Biochemist: The target is a DUF2642 domain-containing protein from Bacillus, and the binder is a 77-residue minibinder.

Target sequence: MLHLQKYINQPVQVTLSGNLPFEGIMIDKGSDIIVLYDGEKYMYISSLHIQHLTPIIDSLQFDNLTIPESLLPQDMISTESTISLRKTLQVAKGQFIELALSYEHFLHGYVTHIMNDYFVFLSPVYQTLYIPFHHVKYLIPYKEAETPYGLEREKLSPAPSKLTLARTFSEQIKKLKQQIILLDLGATNYKIGKLVEVTDNQIELITARNQHFHFNLHHIKAIHFPYQNHK

Starting binder: NERYLKLAEETEKEAIKAGLFRAWIQLESEYQDKYIDIEEDYEEALEEGDEDEAEEEFEERLEELLEEFRREFKKLQ

In silico complex, binder last:
Amino acid sequence: MLHLQKYINQPVQVTLSGNLPFEGIMIDKGSDIIVLYDGEKYMYISSLHIQHLTPIIDSLQFDNLTIPESLLPQDMISTESTISLRKTLQVAKGQFIELALSYEHFLHGYVTHIMNDYFVFLSPVYQTLYIPFHHVKYLIPYKEAETPYGLEREKLSPAPSKLTLARTFSEQIKKLKQQIILLDLGATNYKIGKLVEVTDNQIELITARNQHFHFNLHHIKAIHFPYQNHK
Amino acid sequence: NERYLKLAEETEKEAIKAGLFRAWIQLESEYQDKYIDIEEDYEEALEEGDEDEAEEEFEERLEELLEEFRREFKKLQ
Repeated sequence: MLHLQKYINQPVQVTLSGNLPFEGIMIDKGSDIIVLYDGEKYMYISSLHIQHLTPIIDSLQFDNLTIPESLLPQDMISTESTISLRKTLQVAKGQFIELALSYEHFLHGYVTHIMNDYFVFLSPVYQTLYIPFHHVKYLIPYKEAETPYGLEREKLSPAPSKLTLARTFSEQIKKLKQQIILLDLGATNYKIGKLVEVTDNQIELITARNQHFHFNLHHIKAIHFPYQNHK
Repeated sequence: NERYLKLAEETEKEAIKAGLFRAWIQLESEYQDKYIDIEEDYEEALEEGDEDEAEEEFEERLEELLEEFRREFKKLQ
């Protein structure tokens, strides 16, 4: 196990996969997550995606920081000595967060449900998304009164889906068979299509031009589908 | 399952208006988990071939779950 305990309350630089640097005071660490505070925001970073960590030699920008209480709710159950990504997402339910997935996919919204190997995230842009835990790179909570996109909190209506939840990602995806879905926020044409087959480790889409594409389920970062808020 | 989803939608709208959305999410997550258990037990009972008994048990447990959810939600208000 890395001996990161000595960096608690110390300024560090953390570099994620894709060479994304983050700087801040290390507030806490856990089994699969670390917490940095940079004077403005708390950054909950998955250890899985950290390439390297180093102390900051010239730390004048961090010398005068007052570390406020966490923006996430306090754990009301008996104290666990170690935080984790799962526990952080659990505590963050209903709180607006910025969520970064592998390969520079960014979301703003909140967690609604946490299942066995995935969670449900509600975005004003994409509506309901199903996201496996292992693709989370980091999350950054919003301050208490802040909302994404300048939206009024009352207008962030949540009733997104008529689907009940399954305990696993693969079983949840099976509920979307024969519907048009979007993988990884639909950035490319081949990641948008009708879901025709689902196994425990692969899916098959038919794209708009009627091409068949097969995807490894483990490499899918997020799934959503259009028109979720029909009345 | 439509009855559970409708109750969740109704209480969610009330919670947003009352400023209780964060508390509502935690409560609804607990009851969603209980609903999944009821659904799994129903499917298992159908495989055993007692369709009428499975349906009766499902409806009874579902009604109890919905009543309990409404009671717990009222406690938040």

Where do they meet?

Structural biologist: Two binder helices lie against a target strand carrying Tyr110, Thr112 and His113, the loop at Lys93 and Gly94, and a loop stretch from Pro158 to Arg167. Any residue numbered 90 or above is the target's. Structures and binding outcomes alike are computed, not measured. Each design is compared with the template, the best so far.

Biochemist: Does changing glutamate 12 to tyrosine make a worse binder?

Structural biologist: No, it is predicted to bind far better. Glu12, in the first helix, only rests against target Pro158. Tyrosine covers Pro158, Ala159 and Pro160 and hydrogen-bonds to the backbone from Ser157 to Ala159. Aromatic rings pair well with prolines, which probably helps. This becomes the template.

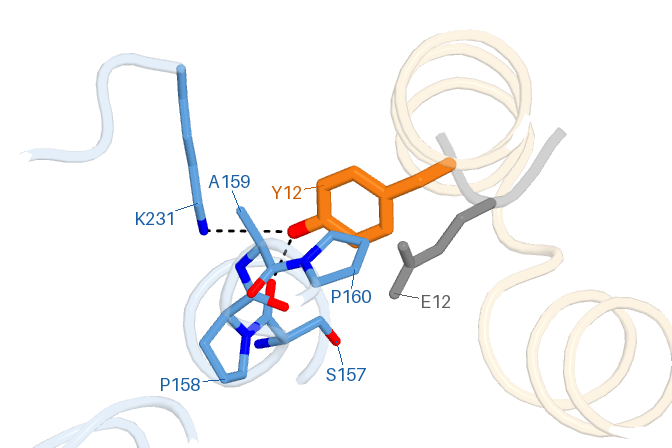
Glutamate 12 (gray) to tyrosine (orange), with target Ser157 through Pro160 in blue. Only one of the repeated predictions is pictured each time, with dashes for its possible hydrogen bonds; the text follows the consensus of the predictions, so the two can differ.

Biochemist: Does arginine 22 to glutamate outperform the template?

Structural biologist: Yes, in the predictions it does. This second-helix position gives up a hydrogen bond to the target's Lys93 backbone but stays against Gly94. That alone doesn't explain the gain, though an acid may suit nearby Lys93 and Arg153. The change is kept.

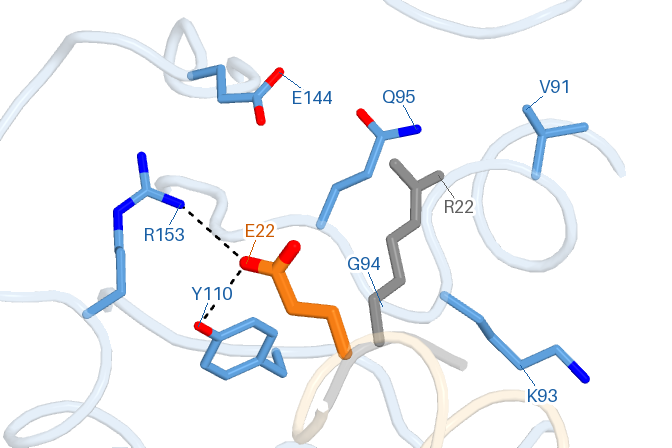
Arginine 22 to glutamate, with target Lys93, Gly94, Tyr110 and Arg153.

Biochemist: Is glutamine 26 to arginine tolerated without loss of affinity?

Structural biologist: Yes, and predicted affinity even improves. One turn along the helix, arginine still lies against target Lys93 but loses glutamine's hydrogen bond to its backbone, so the reason is unclear. This is the new template, in which binder Glu22 hydrogen-bonds to Tyr110 and forms a salt bridge with Arg153.

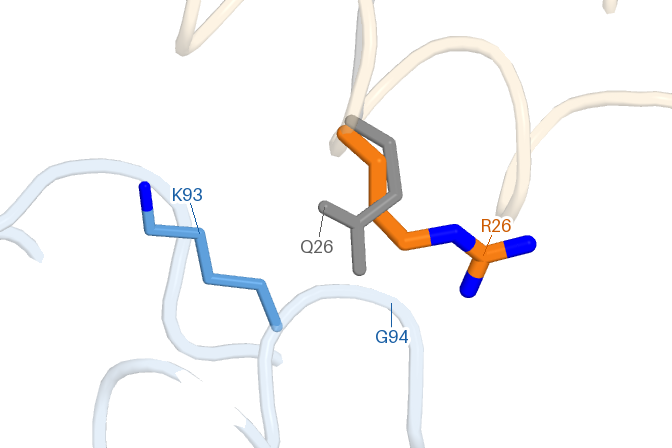
Glutamine 26 to arginine, with target Lys93 and Gly94.

Biochemist: Tell me whether isoleucine 25 to glutamine gains or loses affinity.

Structural biologist: It loses much predicted affinity, so the template stands. Ile25 nestles against target Gly94, Tyr110 and Thr112. Glutamine still touches the last two and hydrogen-bonds to Gly94's backbone, but that probably cannot repay the cost of taking an amide out of water.

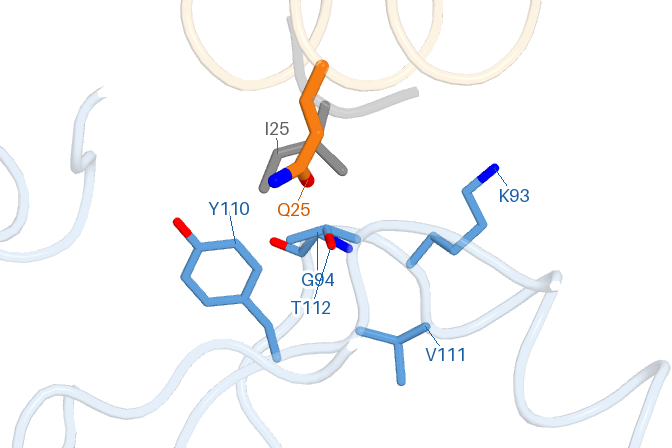
Isoleucine 25 to glutamine, with target Gly94, Tyr110 and Thr112.

Biochemist: Is binding worse after glutamate 28 to aspartate?

Structural biologist: Yes, modelled binding is worse, and Glu28 stays. Both acids hydrogen-bond from the second helix to target His113, so the contacts don't distinguish them. The shorter one may reach less comfortably.

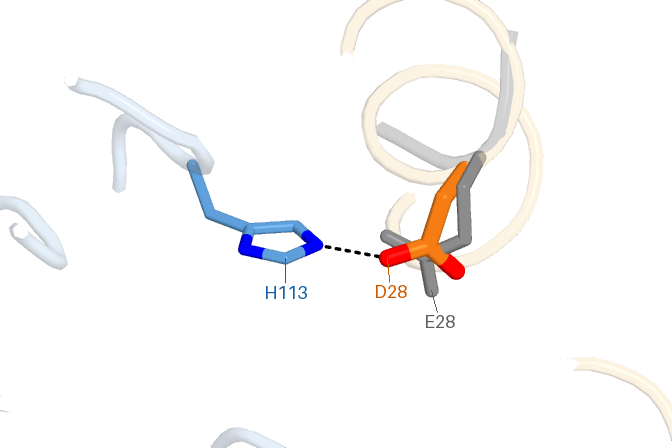
Glutamate 28 to aspartate, with target His113.

Biochemist: Does arginine 26 to tyrosine outperform the template?

Structural biologist: No, it is predicted to fall far short. Tyrosine keeps touching target Lys93 and adds hydrogen bonds to the backbone of Gln90 and Val91. However, binder Glu22 loses Tyr110 and Ile25 loses Gly94, suggesting the ring unsettles its neighbours.

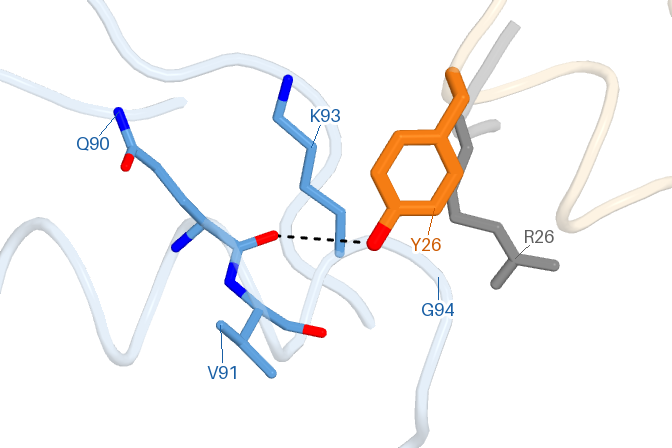
Arginine 26 to tyrosine, with target Gln90, Val91 and Lys93.

Biochemist: Is tryptophan 24 to valine tolerated?

Structural biologist: No, computed affinity is lost. Trp24 reaches from the second helix to target Pro160, whereas valine makes no lasting contact. Binder Tyr12 also loses its hydrogen bonds, so the large ring may help position that target loop.

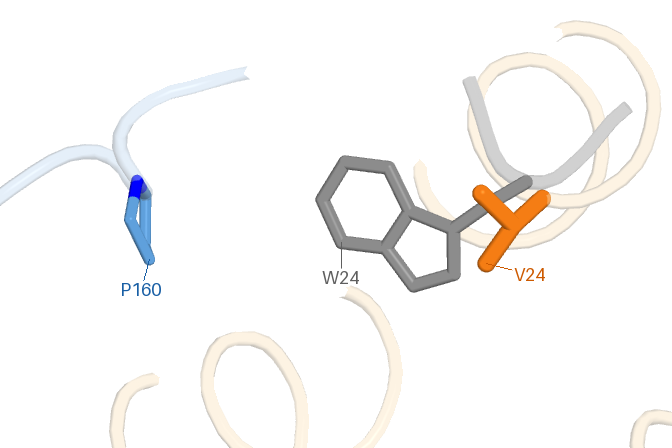
Tryptophan 24 to valine, with target Pro160.

Biochemist: Does phenylalanine 21 to valine gain or lose affinity?

Structural biologist: It loses heavily in the predictions. Phe21, on the second helix, spans target Tyr110 and Ser157. Valine only grazes Ser157 and seems too short to connect strand and loop.

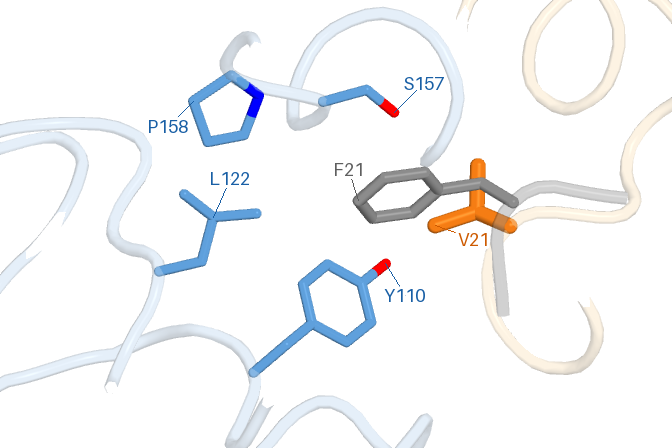
Phenylalanine 21 to valine, with target Tyr110, Leu122, Ser157 and Pro158.

Biochemist: Is the binder worse after glutamate 2 to lysine?

Structural biologist: No, it is expected to bind about the same. Neither residue, at the start of the first helix, holds a contact with the target, which probably explains the indifference to charge. The template keeps Glu2.

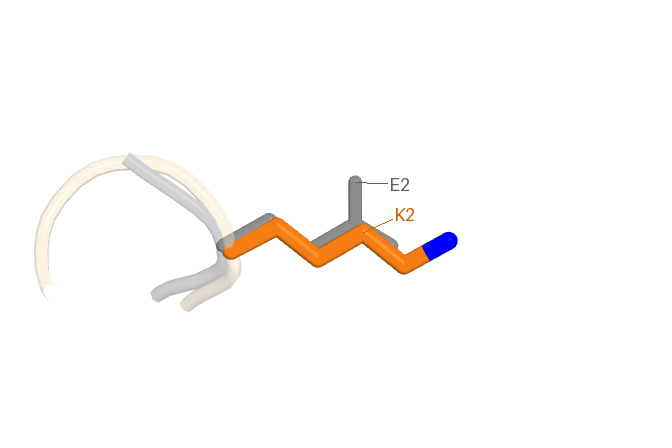
Glutamate 2 to lysine, with no target residue near enough to draw.

Biochemist: Does tyrosine 12 to phenylalanine outperform the template?

Structural biologist: No, it is predicted to underperform. The ring still lies along target Ser157 to Pro160, but without the hydroxyl its hydrogen bonds to the backbone vanish. Binder Glu22 also parts from Tyr110 and Arg153. The hydroxyl appears to contribute beyond the ring itself.

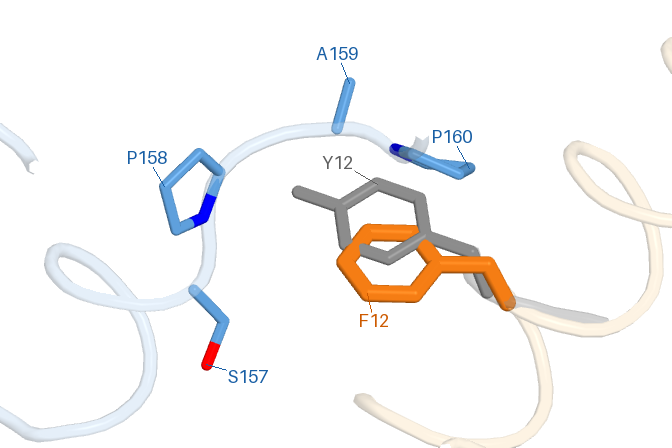
Tyrosine 12 to phenylalanine, with target Ser157 through Pro160.

Biochemist: Is glutamine 32 to phenylalanine tolerated without loss?

Structural biologist: No, modelled affinity drops sharply. Both residues reach from the second helix to target His113 and Leu165, and the ring adds Met115. Yet binder Leu5 loses Leu163, Arg26 loses Lys93, and Asp33 switches its salt bridge from Arg167 to Lys93. The bulk may shift how the binder sits.

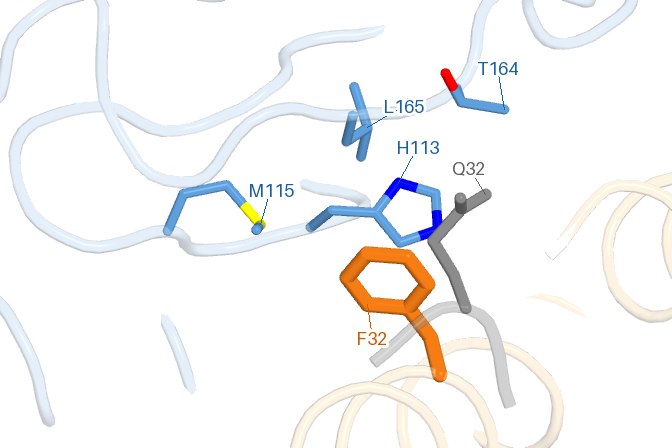
Glutamine 32 to phenylalanine, with target His113, Met115 and Leu165.

Biochemist: Tell me whether arginine 26 to glutamate gains or loses affinity.

Structural biologist: It loses a great deal of predicted affinity. Glutamate scarcely reaches target Lys93, despite their opposite charges, and binder Glu22 loses Tyr110. That also happens with tyrosine here, so arginine may help hold Glu22 in place.

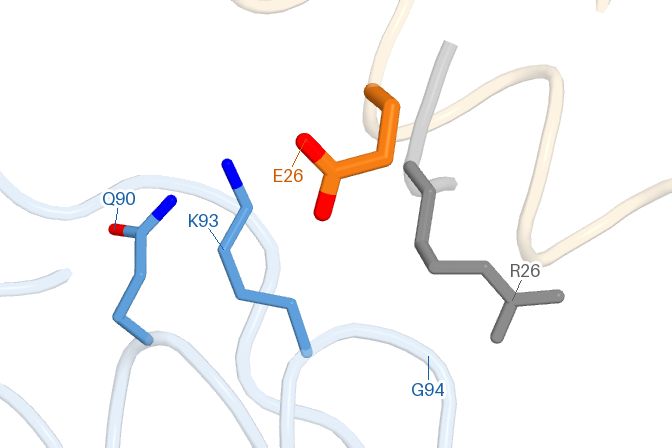
Arginine 26 to glutamate, with target Gln90, Lys93 and Gly94.

Biochemist: Does tyrosine 12 to arginine make a worse binder?

Structural biologist: Yes, it is computed to bind worse. Arginine retains the hydrogen bond to target Ser157 and lies against Ala159 and Pro160, but loses the Ala159 hydrogen bond and the Pro158 contact. Its flat guanidinium group may only partly imitate tyrosine.

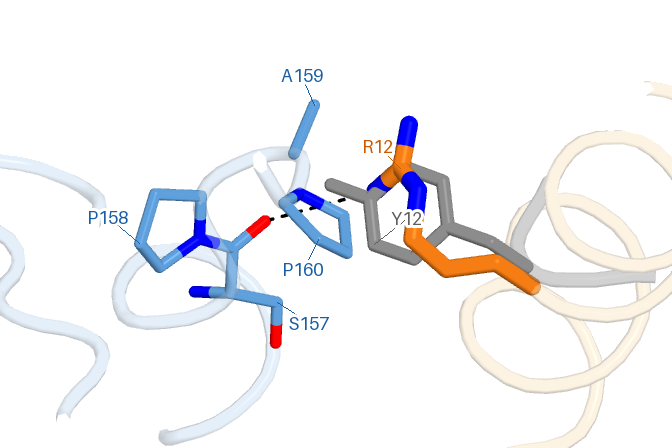
Tyrosine 12 to arginine, with target Ser157 through Pro160.

Biochemist: Does phenylalanine 21 to leucine outperform the template?

Structural biologist: No, it underperforms by a wide predicted margin. Leucine reaches target Tyr110 but not Ser157, and binder Glu22 loses its hold on Tyr110. Taken with valine, this suggests that being hydrophobic is not enough without the ring's span.

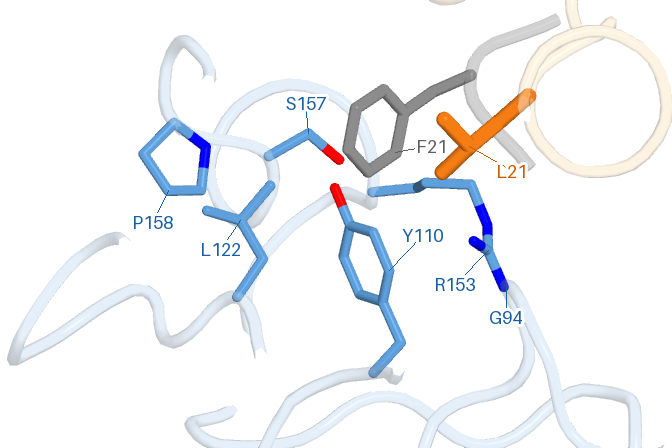
Phenylalanine 21 to leucine, with target Tyr110, Leu122, Ser157 and Pro158.

Biochemist: Is tyrosine 12 to glutamine tolerated without loss of affinity?

Structural biologist: No, predicted affinity falls steeply. Glutamine hydrogen-bonds to the target's Pro158 backbone but has none of tyrosine's packing along the loop. Phenylalanine and arginine keep much of that packing and lose less, so hydrogen bonding alone appears insufficient here.

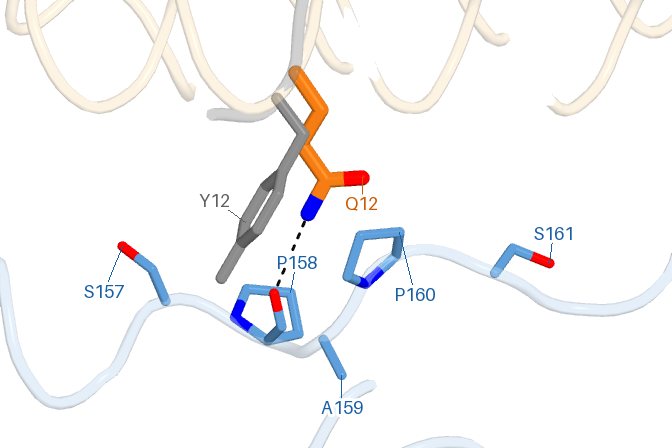
Tyrosine 12 to glutamine, with target Ser157 through Ser161.

Biochemist: Which design is best overall?

Structural biologist: The one combining glutamate 12 to tyrosine, arginine 22 to glutamate and glutamine 26 to arginine. It is predicted to bind far better than the starting binder, and its interface is modelled with confidence.

Final binder: NERYLKLAEETYKEAIKAGLFEAWIRLESEYQDKYIDIEEDYEEALEEGDEDEAEEEFEERLEELLEEFRREFKKLQ

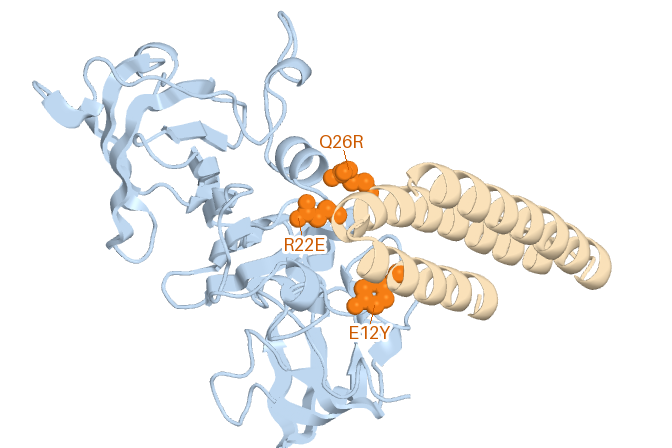
The final complex, with the target in pale blue, the binder in pale orange, and binder Tyr12, Glu22 and Arg26 as orange spheres.

Biochemist: So what does this target want from a binder?

Structural biologist: The predictions favor aromatic side chains around the target's Ser157 to Pro160 loop: binder Tyr12 for both packing and hydrogen bonds, Trp24 against Pro160, and Phe21 spanning to Tyr110. They also favor hydrophobic Ile25 on the strand, acidic Glu22 near Tyr110 and Arg153, Arg26 beside Lys93, and Glu28 and Gln32 at His113. Binder Asp33, Asp37 and Glu40 form modelled salt bridges with Arg167, though no design probes their importance.

The predictions argue against smaller side chains at 21, 24 or 28, a polar one at 25, a bulky ring at 26 or 32, an acid at 26, and losing either the ring or the hydroxyl at 12.